# Side-chain replacements in a minibinder against an HI0074 family protein

The target is an HI0074 family nucleotidyltransferase substrate binding protein from Gammaproteobacteria.

Target sequence: MNPPDISPLQNAVNRLQEGLARYEKDISDDQIRDGLIQRFEFTYELSHKMLKRYLEWTLPNPAELDEMTFQQLIRTGNEQNLLKGNWDMWRKYRDMRSRTSHTYDEQTALLVVAGIPEFLDEAQFLLQQHIPSREVWAFGSRVKGTHKPFSDLDLAIIGNQPLSLDEHAILAEAFDDAPLNFKTDILDWAITSEPFRQIVQQKYVVLQKPNAESDKQ

Starting binder sequence: MIFKSFRGFVERTRKKVSPEKRGEFEALKREFERRFERTDDDESAIDIAFDALDELEALMRRE

Here is the predicted structure of the unmutated complex.
């Protein structure tokens, strides 16, 4: 089973946040509101897919997911600490999603929009539970411009503690995007010699920031 | 399902577009339809749909 690709959900969460911010500046614009509801619909679908794929990856017996009701799926997500909201909240989001086909009616549209801020918080929570907490830098020939077409992409995982086997696997899979014609090579910063750290620090690109909100690092 | 909802949004937008912008609207619609034809998964289709939302909203905001 391939690990879930977080990029579509991450993009969707950003786009939903942008739509909400735009709507809050002009709540009378029907076009902006219609677009915001579309962004919610897409983000909801991706959130549901992400939860299901993550549970397929982590559960001892993933075949059980095929027989789960939606309520059972949400309860399982709560048990795994993947979801902020309980069943009552997710029932509300599902109801909002089912109403999006009726938002030609203004009253229905406003009801859906009113729930979007809470849903956005939930989608951000789901995304954060899946995103690795480490800062990641790209370095080496691809950053310096001296690479060949098949050169590895060199990635430094920044931190003071060595990567666990699970962390290494999660990070390697998160950076092995499907369209890549080359491999990624993971450097564990915590166990890297000082001379090599100096080489990496000469030229790098930050690909990923740490999950700072959990501890304010 | 995603295509049906997005087509609804496009049609509602078409009904609001001014005559002066109709040519640009149809060009954008045709461009995004071509991109949809080249994709076979929901995540890629949703990414294309987000791009289309941005472009259509920008077109409608222009004076």

Every structure and every effect on binding described here is predicted by computation, not measured.

## S5P

Replacing Ser5 in the binder's first helix with proline is predicted to leave binding about the same as in the parent, the best design so far. Serine hydrogen-bonds to target Gln38 and Glu41, whereas proline reaches Gln38 through its backbone and rests against Phe42. Binder Phe6 and Phe9 lose some packing, while Arg12 and Lys15 gain polar contacts. These changes may offset one another, and Ser5 stays.

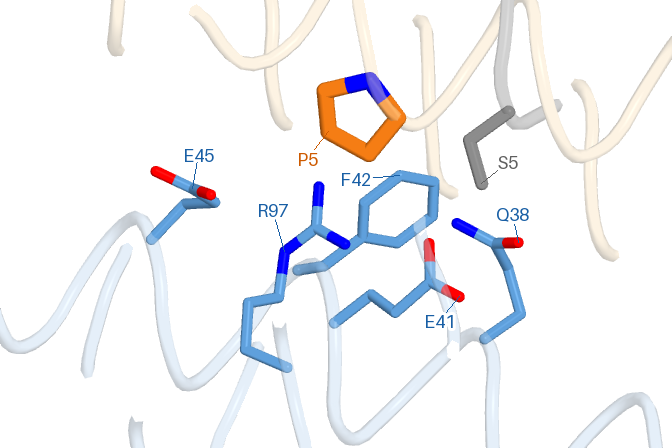
S5P near target Gln38, Glu41 and Phe42, with the old side chain in gray, the new one in orange and target residues in blue. These views use one predicted model apiece and draw its polar contacts as dashes; the description keeps to bonds found in a majority of the models.

## I2M

The I2M variant is predicted to improve binding. Ile2, in the first helix, only grazes target Phe42, and methionine makes no consistent contact in this model. The gains appear in the third helix, where binder Asp54 forms a salt bridge with target Arg22, although it also nears the like-charged Glu18, and binder Glu57 meets target Ile32. The benefit may be indirect, since local contacts do not explain it. This variant becomes the parent.

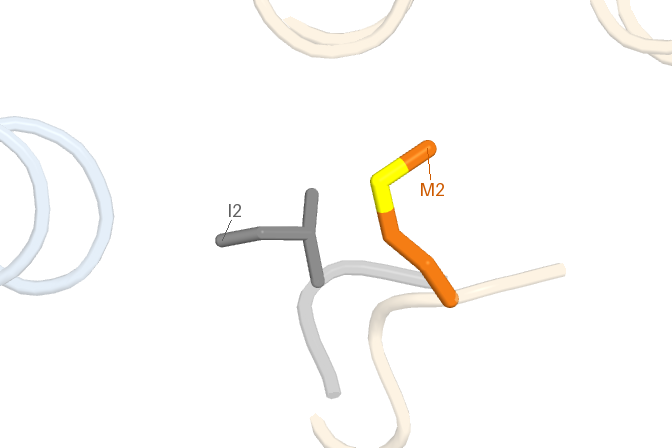
I2M, with the old binder laid onto the new pose and no target residue close enough to be drawn.

## L53S

Serine in place of Leu53, in the third helix, has little effect on predicted binding. Leucine lies against target Gln38 and Phe42, while the small, polar serine only brushes Gly35 and Arg39. Binder Phe6 also loses its contact with Phe42. Leucine's packing evidently contributes little on balance, but the parent is kept.

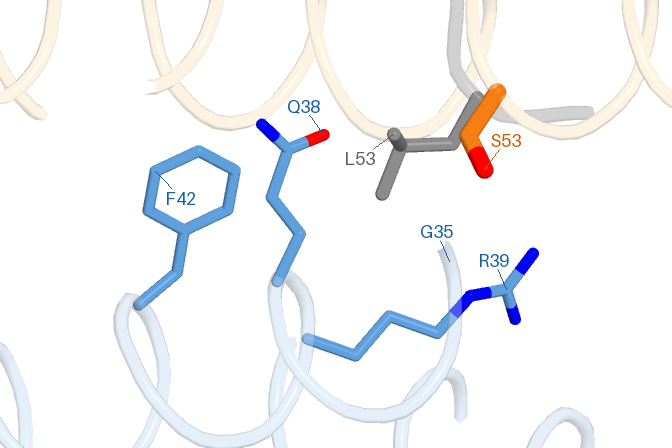
L53S beside target Gly35, Gln38, Arg39 and Phe42.

## L53I

Isoleucine at the same position is predicted to improve binding. It trades leucine's contacts with target Gln38 and Phe42 for packing against Gly35 and Arg39. Glycine leaves room on a helix surface, and isoleucine, which branches closer to the backbone than leucine, plausibly fills that space where serine is too small. L53I joins I2M in the parent.

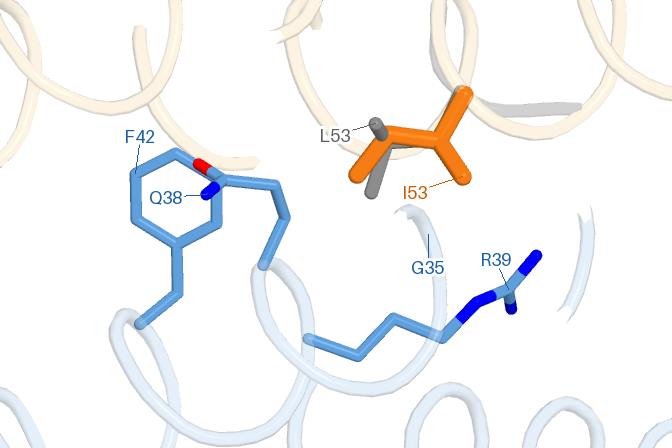
L53I beside target Gly35, Gln38, Arg39 and Phe42.

## F6L

Predicted binding is essentially unchanged by F6L in the first helix. In the parent, Phe6 lies against target Phe42 and makes a backbone hydrogen bond to Gln38; leucine has only slight contact with either. Binder Met2 loses the contacts with target Phe42 and Glu45 that it shows in the current parent's model, while Ile53 gains one with Gln38. The aromatic pairing appears dispensable, though Phe6 is retained.

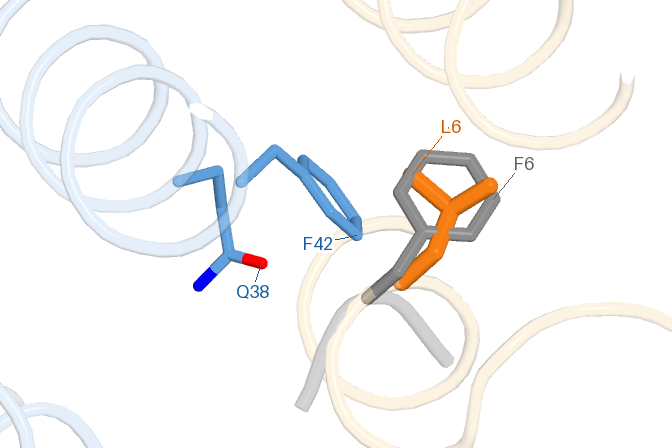
F6L next to target Gln38 and Phe42.

## G8M

The G8M replacement, also in the first helix, is predicted to be neutral. Glycine has no regular partner, whereas the long methionine reaches target His102. Binder Phe6, Arg12 and Lys16 gain contacts with target Gln38, Tyr104 and Asp34, respectively, but Phe9 loses Gln38. Extending the interface need not strengthen it, and Gly8 remains.

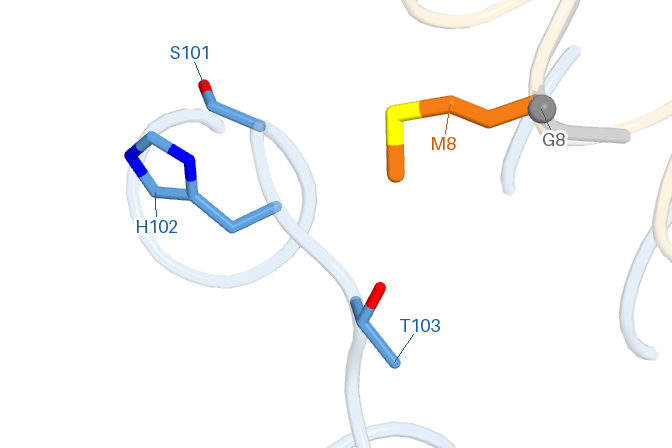
G8M near target Ser101, His102 and Thr103.

## D47E

Lengthening Asp47 to glutamate in the third helix makes no appreciable difference to predicted binding. Aspartate hydrogen-bonds to target Asn11; glutamate rests against Asn11 and forms a salt bridge with Arg15. That arginine already pairs with binder Asp51 and Asp54, so another acid may add little. The parent keeps Asp47.

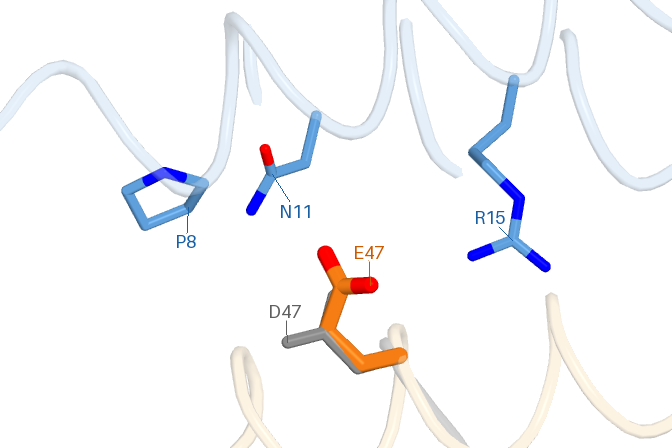
D47E with target Pro8, Asn11 and Arg15.

## M2E

With M2E, binding is predicted to stay near the parent's level. Methionine's contacts with target Phe42 and Glu45 disappear, and glutamate finds no lasting partner. This fits the idea that the earlier gain from I2M did not depend on methionine touching the target. Met2 stays in place.

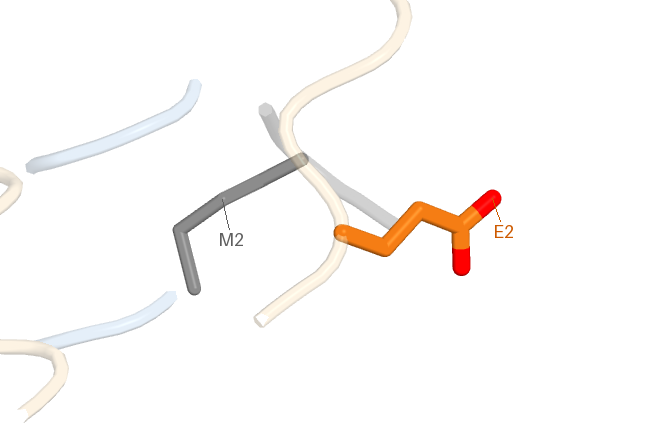
M2E, with the old binder laid onto the new pose and no target residue near enough to be shown.

## E57R

Reversing the charge in the third helix with E57R is predicted to impair binding severely. Glu57 forms salt bridges with target Arg22 and Arg39 and lies against Ile32. The variant cannot be placed reliably on the target, so its contacts cannot be described. A likely cause is the loss of those salt bridges, perhaps compounded by repulsion between arginines. Glu57 is kept.

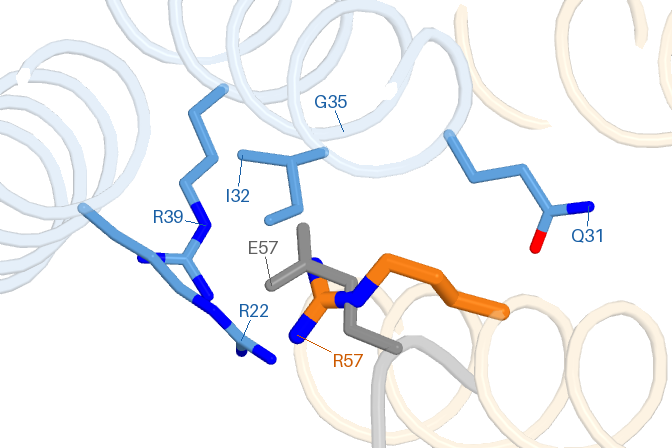
E57R with target Arg22, Ile32 and Arg39.

## D54E

The conservative replacement D54E is predicted to preserve binding. Asp54, about a helical turn from Glu57, forms salt bridges with target Arg15, Arg22 and Arg39. Glutamate keeps those to Arg15 and Arg22 and lies along Arg22, but gives up Arg39, while binder Ile53 gains contact with target Gln38. Both acids sit near target Glu18. Either length seems to suit this basic patch, and Asp54 remains.

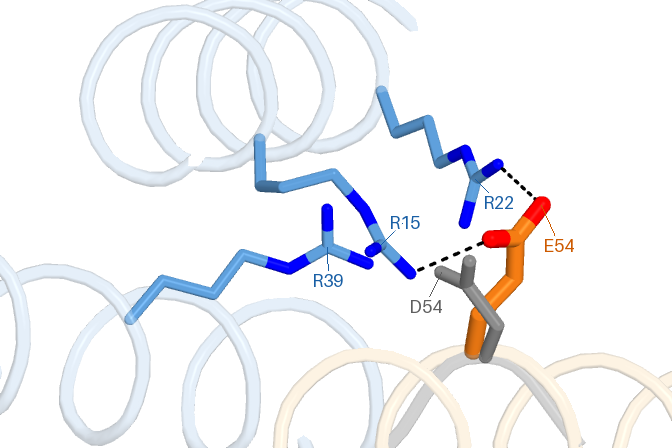
D54E among target Arg15, Arg22 and Arg39.

## E43D

Shortening Glu43 to aspartate, near the start of the third helix, leaves predicted binding much as it was. Both side chains touch target Pro8 and form a salt bridge with Lys49, and binder Ile53 again picks up target Gln38. With the local interactions conserved, a neutral result is unsurprising. The parent stands.

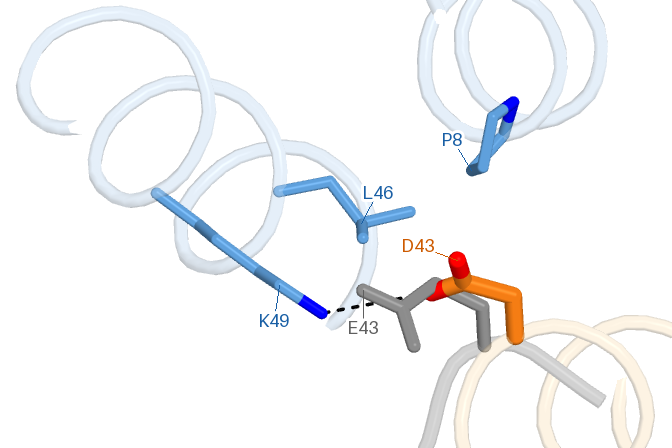
E43D near target Pro8, Leu46 and Lys49.

## E43A

Removing the charge with E43A is also predicted to have little effect on binding. Alanine keeps the contact with target Pro8 but cannot pair with Lys49; elsewhere, binder Arg12 meets target Tyr104. Together with E43D, this suggests that the salt bridge is worth little, as is common when water competes for the charges. Glu43 is retained.

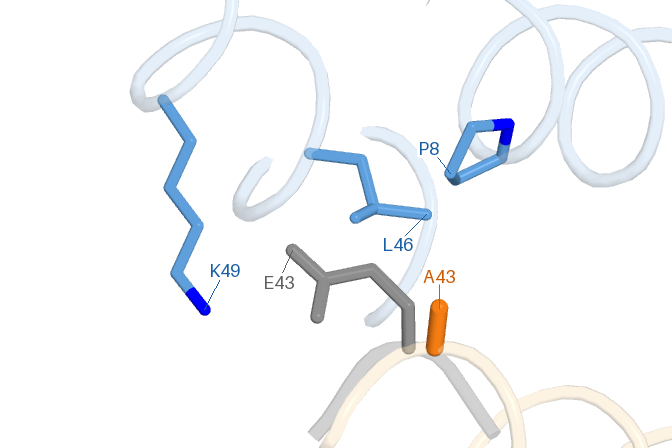
E43A near target Pro8, Leu46 and Lys49.

## R61A

Trimming Arg61 to alanine, near the end of the third helix, scarcely alters predicted binding. Arginine only skims target Ile32, and alanine makes no persistent contact. There seems to be little here to lose, and the replacement is not adopted.

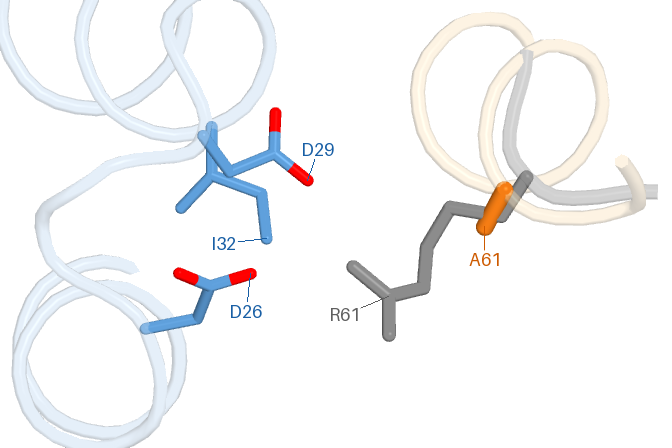
R61A near target Asp26, Asp29 and Ile32.

## R61L

Leucine at position 61 likewise yields no clear change in predicted binding. A faint contact with target Asp29 takes the place of the faint one with Ile32. The hydrophobic side chain apparently finds no surface to bury itself against, and Arg61 stays.

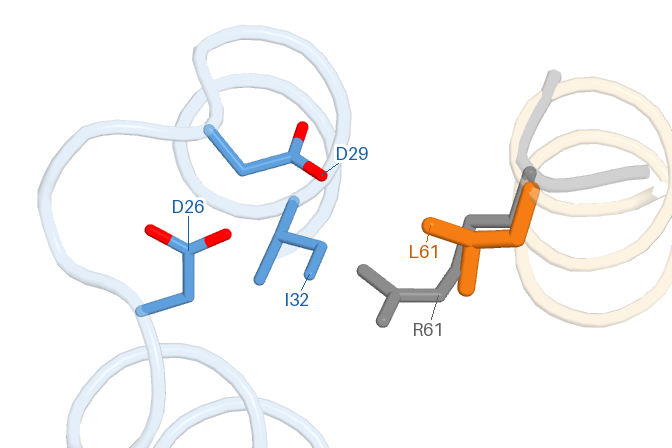
R61L near target Asp26, Asp29 and Ile32.

## E57A

The E57A variant is predicted to impair binding greatly. Alanine loses the salt bridges to target Arg22 and Arg39 and the packing with Ile32, making only glancing contact with Gln31. The binder shifts on the target: in its first helix, Ser5 and Arg12 gain contacts while Met2, Phe6 and Phe9 lose some. Because alanine introduces no positive charge, repulsion alone cannot explain both replacements at this position. The glutamate itself appears to anchor the binder, and it is kept.

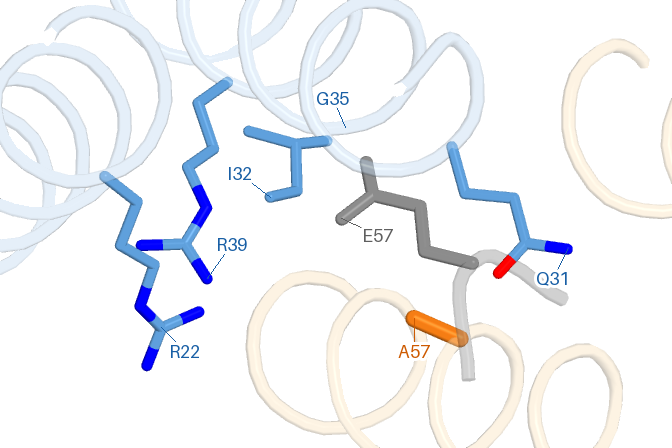
E57A with target Arg22, Gln31, Ile32 and Arg39.

## R61E

A charge reversal at Arg61, R61E, is predicted to be neutral for binding. The light touch on target Ile32 is lost, and glutamate engages nothing consistently. Basic, acidic, small and hydrophobic side chains all fare alike here, suggesting that the position lies outside the working interface. The parent is unchanged.

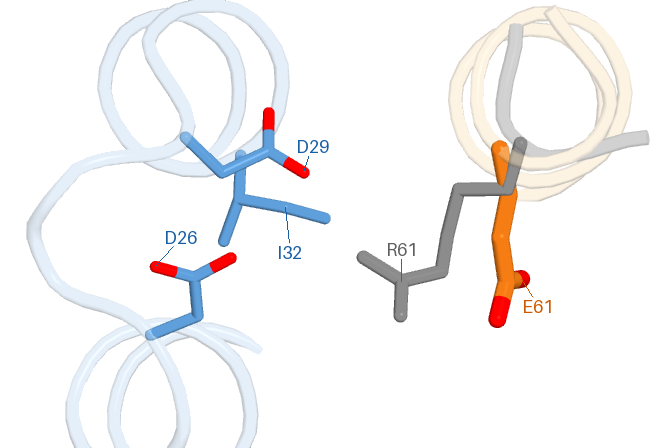
R61E near target Asp26, Asp29 and Ile32.

## T13S

Replacing Thr13 with serine in the first helix is predicted to maintain binding at about the same level. Threonine both hydrogen-bonds to target Gln31 and presses against it, while serine, lacking the methyl group, keeps only the hydrogen bond. The extra packing seems unimportant, and Thr13 remains.

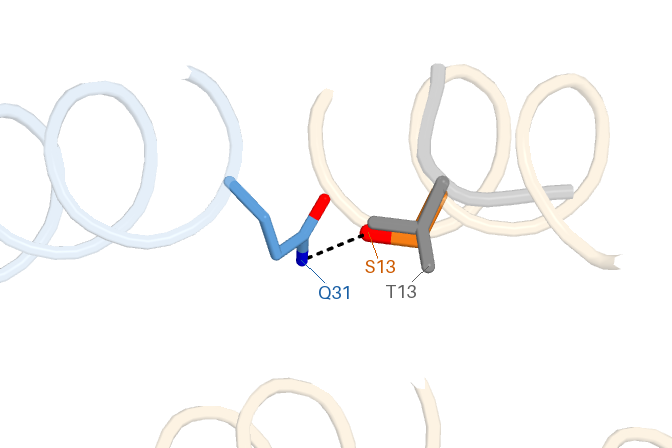
T13S beside target Gln31.

## The resulting design

The best design carries I2M and L53I. It is predicted to bind far better than the starting binder, and its interface is modelled with confidence.

Final binder sequence: MMFKSFRGFVERTRKKVSPEKRGEFEALKREFERRFERTDDDESAIDIAFDAIDELEALMRRE

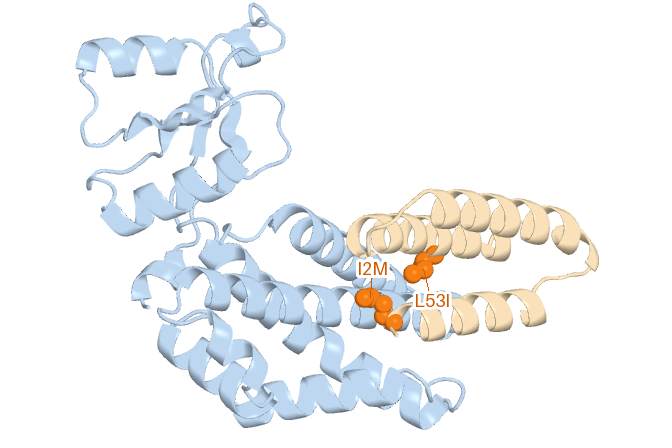
The final complex, with the target in pale blue, the binder in pale orange and the side chains that differ from the start as orange spheres.

## What the target wants from a binder

The predictions favor acidic side chains on the binder's third helix, facing target Arg15, Arg22 and Arg39. Glu57 has the strongest support, since both alanine and arginine there carry a large predicted cost. Position 54 accepts either aspartate or glutamate, and Asp51 adds a salt bridge to Arg15.

Beside these charges, the models favor nonpolar packing, with isoleucine preferred over leucine or serine at binder position 53, against target Gly35 and Arg39. Binder Ile46, Ala49 and Phe50 cover target Phe42, and Phe9 lies across Asp34, Gly35 and Gln38. These residues, like Asp51, are never varied, so their importance is inferred from contacts alone. Methionine is favored over isoleucine at position 2, although glutamate does about as well and the reason is unclear.

Binder positions 5, 6, 8, 13, 43, 47 and 61 tolerate the replacements tried, and new contacts there bring no clear predicted gain. The change to avoid is removing or reversing the negative charge at position 57.